The starting design is a nanobody (VHH) that sits against helices and loops of a DUF433 domain-containing protein from Halobacteriales. All structures and binding effects described here come from computation rather than experiment.

Target sequence: MSSVEVYGIVPGEESEIHDEPHIEGSRITVRYVYSQVEERGLRPESVADRYDLDLADVYAALTYYHRNPEVMGRVEKRRERLSEKAAEMTTLTPPHDRLRR

Starting nanobody: QLQLQESGPGLVKPSETLSLTCTVSGGSINDDTYSWGWIRQPPGKGLEWIGDILSFGYTNYNPSLENRVTISVDTSKNQFSLKLSSVTAADTAVYYCARMPLAKKTSLESVVRGQGTLVTVSS

A model of the two together, with the target as the first chain:
């Protein structure tokens, strides 16, 4: 599966730091930057200042996200699956009306 | 001054869930410039990163463990936790909680970690 390279972003397959695409030299993932800027509406400058990143790193992450929809789609599906699994563990109903045997 | 302390059962039966809590003192877990994580060291082996969580609930898991791991944070108690399901003898290890900077290039010397707690998986 090929991806579109973006300078300053390391794909997860090539990383010793994280299994997701992330900013070079940081544990900050592309997905996390996307969530802060585009989902929460934080300014890119604020995200950069918070994590001691160059503003260019923040824009590189956003660029990578939008240039690699198949890669990021797999990241999103994986995180959704893990979130659903955690929720199932907390909402299971015991059999026979007992919480614990 | 910042201290992290692991707590939880030291003995877990196979197929059950290992559950640990890390209590943070001398600082606030609600500092989103750090991630709060779990690492372990099986006997005679190196350190293995399990996963970590940011104060807003964003998690990152070791792919080899992700199907069995849940890390959560409770900012009101200044605590974060680890649950590892379906344990086997291979999960016997010393477990450490840790605070890890999110900035570039983190070394183990810059990580603040707890004293560690041995968890044994045994019948």
């Amino acid at each position: 599966m090929s991806s579109v390279e973006v300078y300053g972003i390391v794909p997860g397959e090539e990383s010793e730091i994280h299994d997701e695409p992330h900013i070079e030299g940081s544990r900050i993932t592309v997905r996390y930057v996307y969530s802060q800027v585009e989902e929460r509406g934080l300014r890119p400058e604020s995200v950069a200042d918070r994590y001691d990143l160059d503003l260019a790193d923040v824009y590189a992450a956003l660029t990578y996200y939008h240039r690699n929809p198949e890669v990021m789609g797999r990241v999103e599906k994986r995180r959704e699956r893990l979130s659903e699994k955690a929720a199932e563990m907390t909402t299971l109903t015991p059999p026979h009306d007992r919480l614990r045997r | 001054q910042l201290q992290l302390q692991e707590s939880g059962p030291g003995l877990v039966k196979p197929s059950e869930t290992l559950s640990l809590t890390c209590t943070v003192s001398g600082g606030s877990i609600n500092d989103d410039t750090y991630s709060w994580g779990w690492i372990r060291q099986p006997p005679g082996k190196g350190l293995e990163w399990i996963g970590d969580i940011l104060s807003f609930g964003y998690t990152n898991y070791n792919p080899s463990l992700e199907n069995r791991v849940t890390i959560s944070v409770d900012t009101s108690k200044n605590q974060f936790s680890l649950k590892l399901s379906s344990v086997t003898a291979a999960d016997t290890a010393v477990y450490y909680c840790a605070r890890m900077p999110l900035a570039k290039k983190t070394s183990l010397e810059s990580v603040v970690r707890g004293q560690g707690t041995l968890v044994t998986v045994s019948s």

Numbering is sequential along each chain and follows no antibody scheme. In the binder's CDR2, D52 forms a salt bridge with target R27, L54 rests on target Y32, and Y58 lies against target Y32 and R79. CDR1 pairs its D32 with target R50, CDR3 places L102 against target I28 and Y51, and the framework meets target R78, R81 and L82. This design is the first running best. All mutations are in the binder.

## Candidate 1: F56E, K105P

F56 in CDR2 only grazes target Y32, and K105 in CDR3 has no steady partner. Mutating them together is predicted to be neutral, so the starting design stays. E56 packs against and hydrogen-bonds to target Y32, and binder L102 gains a backbone hydrogen bond with target R27. Binder K104 loses its salt bridge to target D57, which may offset these gains.

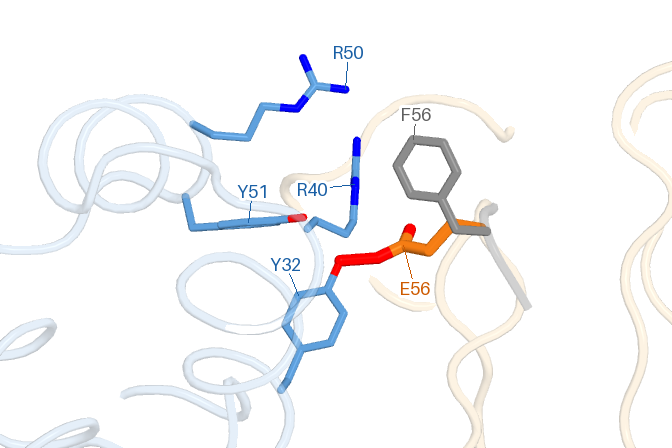
F56E near target Y32 and R40, with the old side chain gray, the new one orange and target residues blue. Only one of the repeated predictions is pictured each time, with dashes for its possible hydrogen bonds; some don't hold up in repeat predictions, and the text doesn't count them.

## Candidate 2: L54F, Y58L, K104R

L54 and Y58 both lean on target Y32, Y58 also hydrogen-bonds to target T29 and R79, and K104 pairs with target D57. Predicted affinity is lower with these mutations, which are dropped. No reliable pose emerges. Leucine cannot make tyrosine's side-chain hydrogen bonds, a possible cause that cannot be separated here from the other changes.

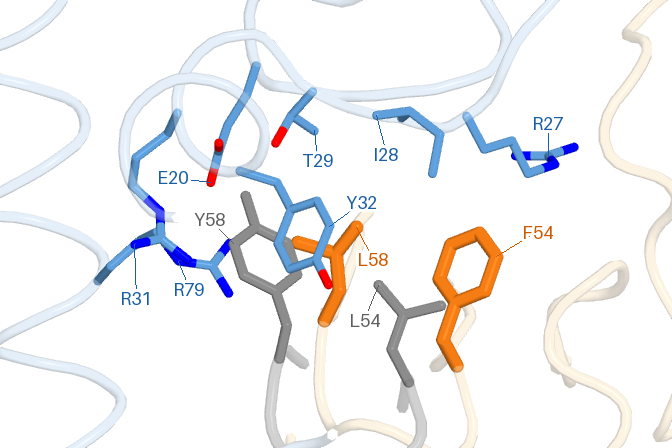
Y58L and L54F with target T29, Y32 and R79.

## Candidate 3: Y58M

Alone, Y58M replaces the tyrosine that hydrogen-bonds to target T29, R79 and the backbone of target Y32. The mutation is predicted to be deleterious, and the running best stands. The new pose is uncertain, but a flexible, nonpolar chain is probably a poor substitute for a flat ring that holds a hydroxyl among polar partners.

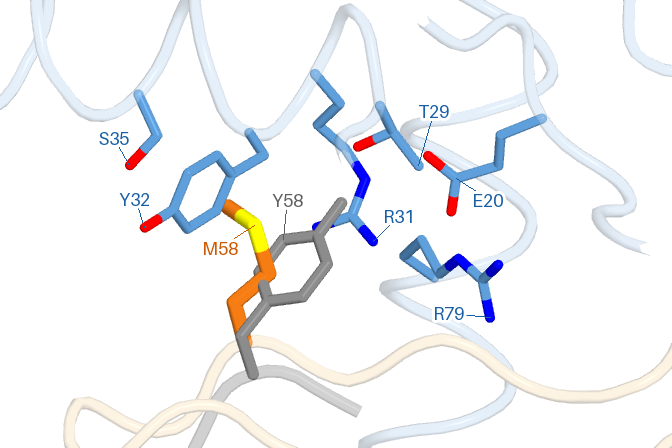
Y58M with target T29, Y32 and R79.

## Candidate 4: D32P, Y58W, L102W

All three CDRs change: D32 pairs with target R50, Y58 bonds to target T29 and R79, and L102 nestles against target I28 and Y51. Predicted affinity is far lower, and the candidate is set aside without a dependable pose. The lost charge, proline's backbone constraint and the bulky tryptophans could each contribute.

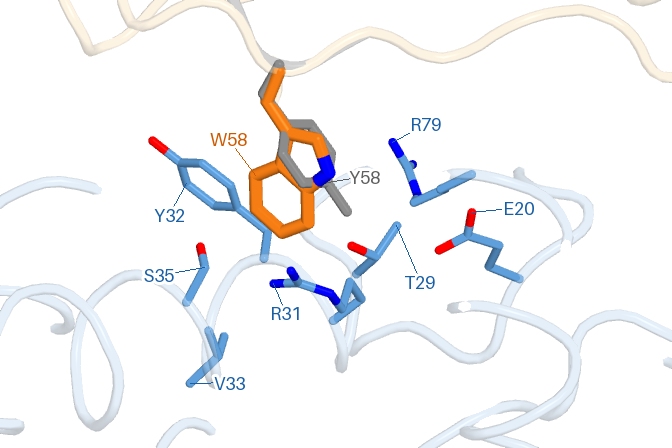
Y58W overlaid on the earlier pose, with target T29, Y32 and R79.

## Candidate 5: L54Y

L54Y puts an aromatic ring in place of the CDR2 leucine resting on target Y32. It is predicted to be beneficial, and this candidate becomes the running best. Y54 keeps that packing, while binder S35 and the backbones of M100 and P101 gain hydrogen bonds to target R27. Binder L102 loses its bond to target S26. The ring may suit its aromatic neighbour better and help the loops settle around the target's arginine.

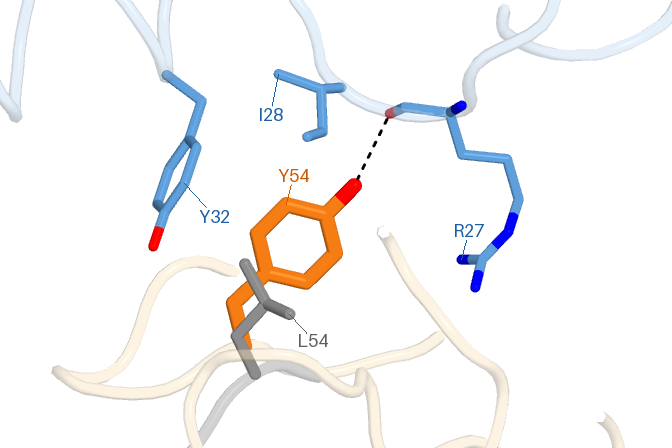
L54Y with target R27, I28 and Y32.

## Candidate 6: Y54F, F56E, K104R

Y54 lies on target Y32, and F56 now brushes target R40. K104 touches target L53, pairs with target D57 and shares a backbone hydrogen bond with target Y51. The combination has lower predicted affinity and is not kept.

F54 contacts target I28 and Y32, and E56 hydrogen-bonds to the latter. R104 trades the lysine's contacts for a backbone bond with target G25, and binder D32 loses its backbone bond to target Y51. These losses may outweigh the gains.

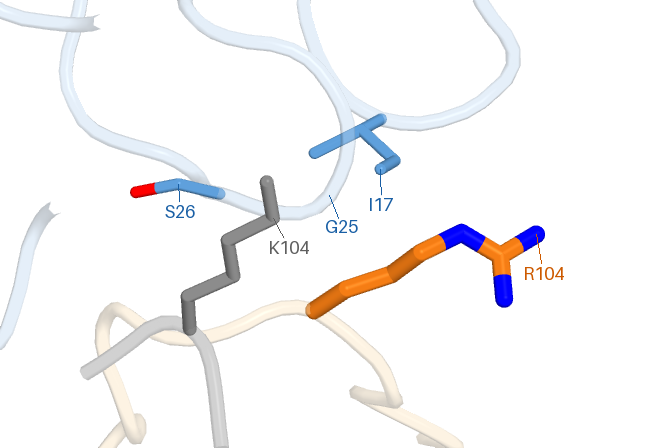
K104R with target I17, G25 and S26, the old binder overlaid on the new pose.

## Candidate 7: D32Y, Y58K

Binder D32 forms a salt bridge with target R50, while Y58 lies against target R31, Y32 and R79. These mutations are predicted to be strongly deleterious, leaving the running best in place. The candidate cannot be placed reliably. Plausibly, it suffers from removing a favourable charge and bringing a lysine close to target arginines.

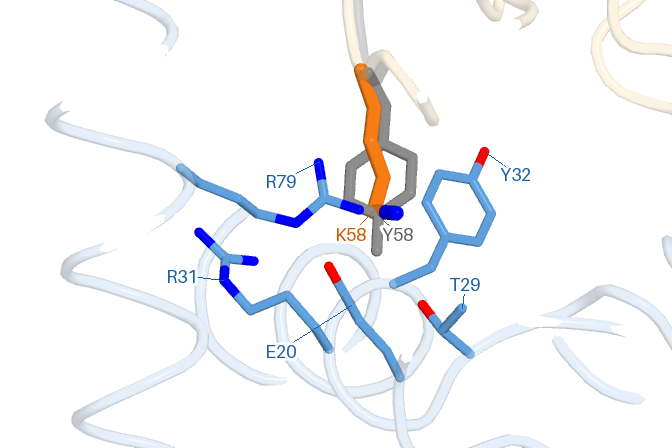
Y58K overlaid on the earlier pose, with target R31, Y32 and R79.

## Candidate 8: F56E

By itself, F56E replaces a ring that just reaches target R40. Predicted affinity is essentially unchanged, and the mutation is not adopted. E56 again packs against and hydrogen-bonds to target Y32, and CDR3 gains contacts with target S26, R27 and Y51. Binder D32 and K104 lose their backbone bonds to target Y51, so the exchange appears roughly even.

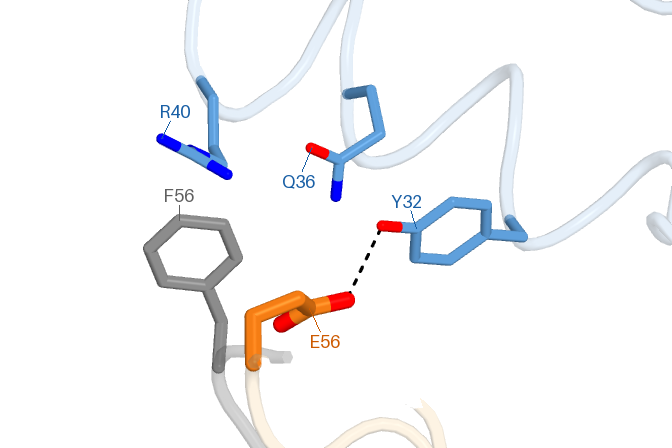
F56E with target Y32, Q36 and R40.

## Candidate 9: L102Q, K104Y

In CDR3, L102 covers target I28 and Y51, and K104 engages target Y51, L53 and D57. Predicted affinity is much lower, and neither mutation goes forward. The new contacts are unclear. Polar glutamine may fit the leucine's hydrophobic patch poorly, though the bulky, uncharged Y104 could also be responsible.

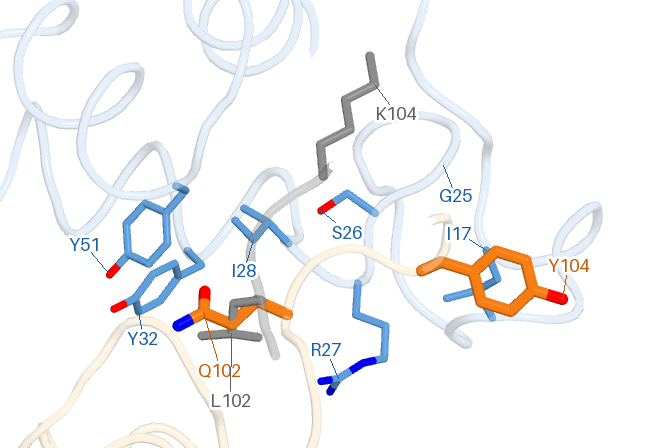
K104Y and L102Q overlaid on the earlier pose, with target S26, I28 and Y51.

## Candidate 10: S35A, D52I

Binder S35 in CDR1 and D52 in CDR2 both hold target R27, by a hydrogen bond and a salt bridge respectively. Replacing them is predicted to be highly deleterious, so both stay. No trustworthy pose results, but nonpolar side chains would presumably leave the arginine's charge poorly compensated.

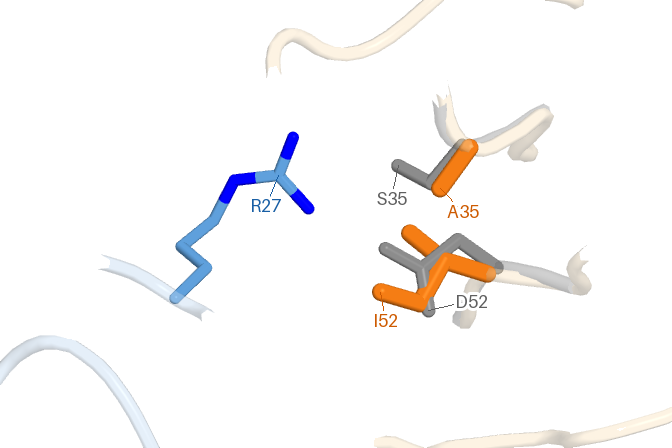
D52I and S35A overlaid on the earlier pose, with target R27.

## Candidate 11: K104R, K105P

K104 contacts target Y51, L53 and D57, whereas K105 has no lasting contact. With both mutated, predicted affinity is higher, and they join L54Y in the running best.

R104 keeps the salt bridge to target D57, hydrogen-bonds to the backbone of target E24 and lies along target G25 and S26. P105 grazes target G25. Binder Y58 gains a hydrogen bond to target E20, and L102 a backbone bond with target R27. Arginine's broad head may link more partners while proline steadies the loop, but neither mutation is tested alone.

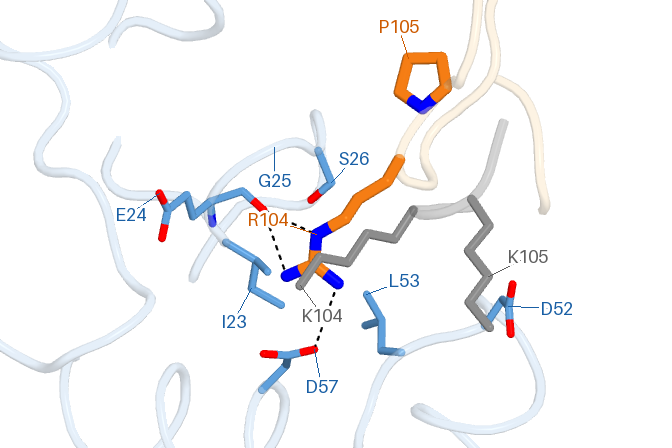
K104R and K105P with target E24, G25, S26 and D57.

## Candidate 12: S35D, P105E

Binder S35 hydrogen-bonds to target R27, and P105 lightly touches target G25. The acidic replacements give far lower predicted affinity and are discarded. Without a reliable pose the cause is uncertain: D35 might repel the binder's own D52, or losing proline might loosen CDR3.

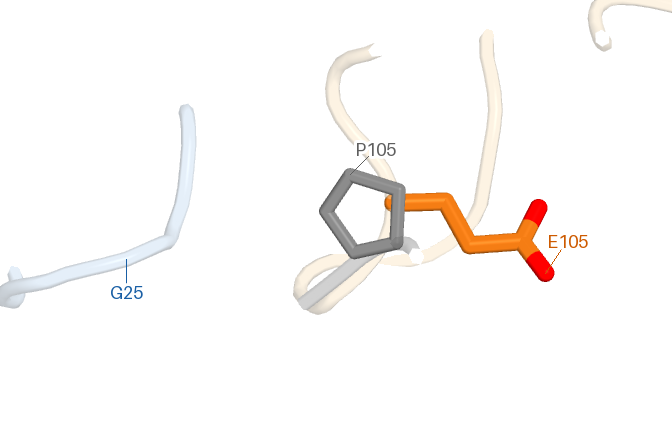
P105E with target G25.

## Candidate 13: M100P

M100P replaces a CDR3 methionine in only marginal contact with target R27. It is predicted to be strongly deleterious, and the running best is unchanged. The pose is unresolved, and so slight a contact hardly explains the loss. In this sequence, proline may constrain the backbone in a way that misplaces the following residues.

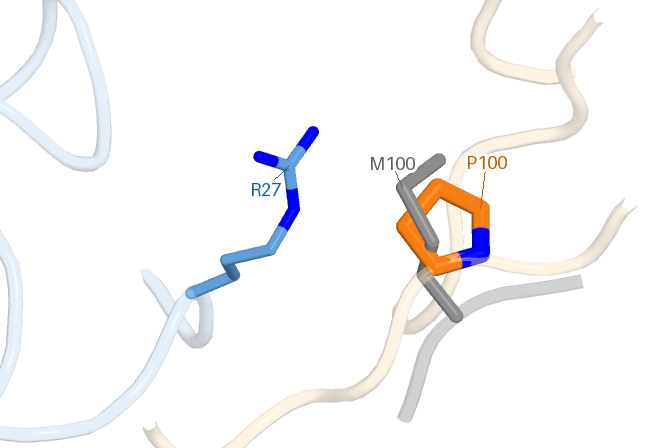
M100P with target R27.

## Candidate 14: D52N, Y58R

Binder D52 pairs with target R27, and Y58 hydrogen-bonds to target E20, T29 and R79. Here predicted affinity is much lower, and the candidate is dropped with no settled pose. Asparagine keeps aspartate's shape without its charge, while R58 would approach target R31 and R79. Either change could spoil the charge balance.

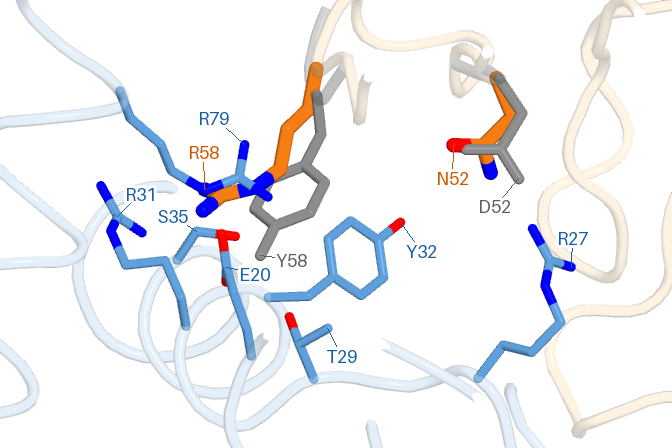
Y58R and D52N overlaid on the earlier pose, with target R27, R31 and R79.

## Candidate 15: Y54F, F56E, M100P

Y54 rests on target Y32 and bonds to the backbone of target R27, F56 lies against target R40, and M100 skims target R27. Together the mutations are predicted to be beneficial, and all three enter the running best.

The pose shifts. F54 and E56 both press on target Y32, E56 adds a hydrogen bond to it, and P100 still only skims target R27. The backbones of binder L102 and A103 form new bonds to that arginine, and A103 meets target I28. Binder Y58 gives up its contacts with target E20, R31 and the Y32 backbone. Since M100P alone sharply lowers predicted affinity, the CDR2 changes may allow a pose that accommodates the proline.

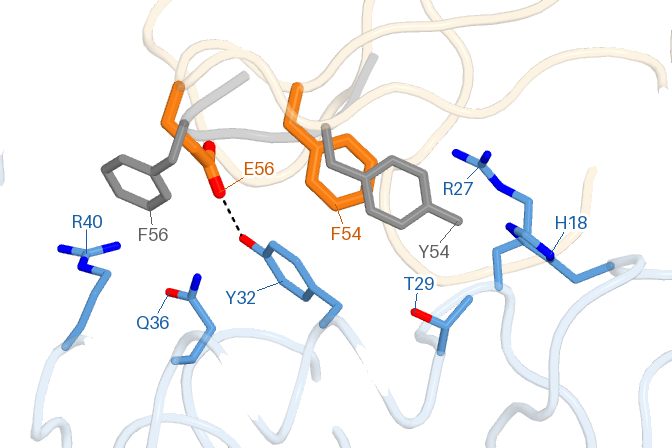
F56E and Y54F with target R27, Y32, Q36 and R40.

## Candidate 16: S55L, P100D, A103R

S55 in CDR2 has no steady partner, and P100 grazes target R27. A103 touches target I28 and bonds through its backbone to target S26 and R27. Predicted affinity is far lower, so the running best is retained.

D100 forms a salt bridge with target R27, R103 lies against target D52, and L55 finds no partner. Despite some gains at binder Y58 and L102, E56 loses target Y32 and P101 loses its bond to target R27. The new salt bridge apparently cannot repay the disturbed fit.

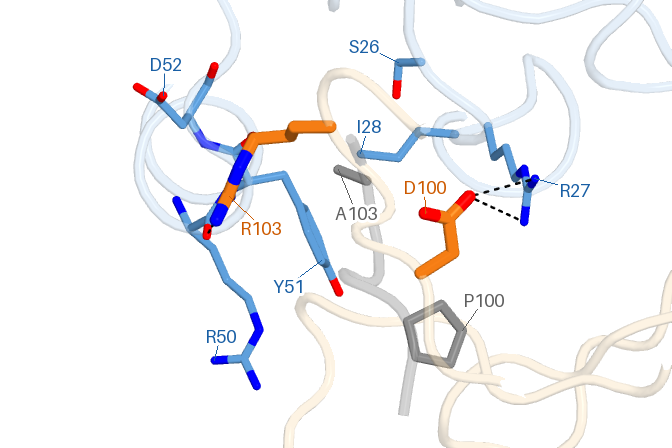
A103R and P100D with target R27, I28 and D52.

## Candidate 17: P101E, L102E

Both P101 and L102 hydrogen-bond through their backbones to target R27, and L102 also leans on target Y51. The glutamates are predicted to be severely deleterious and are not kept. No clear pose is found. Losing proline's rigidity and leucine's packing probably outweighs any attraction to target arginines.

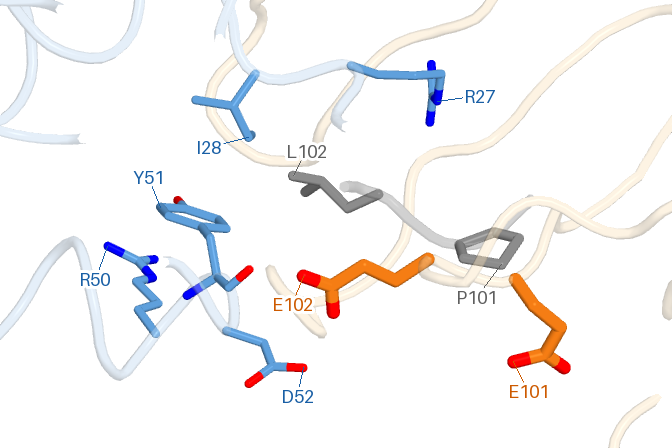
L102E and P101E overlaid on the earlier pose, with target R27, R50 and Y51.

## What the target wants

Candidate 15 is the overall best, with far higher predicted affinity than the start. Relative to that design it carries L54F (by way of tyrosine), F56E, M100P, K104R and K105P.

Final nanobody: QLQLQESGPGLVKPSETLSLTCTVSGGSINDDTYSWGWIRQPPGKGLEWIGDIFSEGYTNYNPSLENRVTISVDTSKNQFSLKLSSVTAADTAVYYCARPPLARPTSLESVVRGQGTLVTVSS

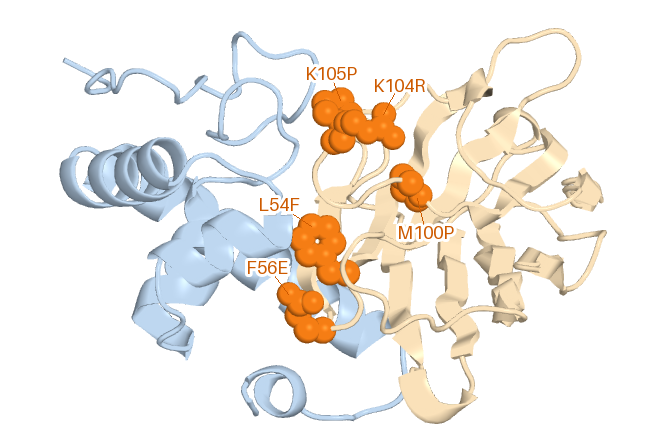
The whole final complex, with the target pale blue, the binder pale orange and side chains that differ from the start as orange spheres.

The predictions favour a binder organised around target R27 and Y32. The arginine is met by an acid at binder position 52, a small hydroxyl side chain at 35 and the backbone of residues 101 to 103. The tyrosine is met by an aromatic ring at binder position 54 and by binder Y58, which also hydrogen-bonds to target T29 and R79. Every candidate replacing Y58 has lower predicted affinity, although only Y58M isolates that position. Glutamate at 56 is tolerated, with no predicted benefit alone.

In CDR3, the predictions favour leucine at 102 against target Y51, a small residue at 103, and K104R together with K105P, although R104 has no steady contact in the final pose. Binder D32 keeps its salt bridge to target R50. The framework contacts along the target helix from R78 to M89 remain untested by mutation.

The changes to avoid, inferred mostly from combined mutations, are removing the polar partners of target R27 or R50, placing a positive charge at binder position 58, and making position 102 polar or much bulkier. Proline at 100 is favoured only in company with Y54F and F56E, so a mutation's predicted value has to be judged in the sequence that carries it.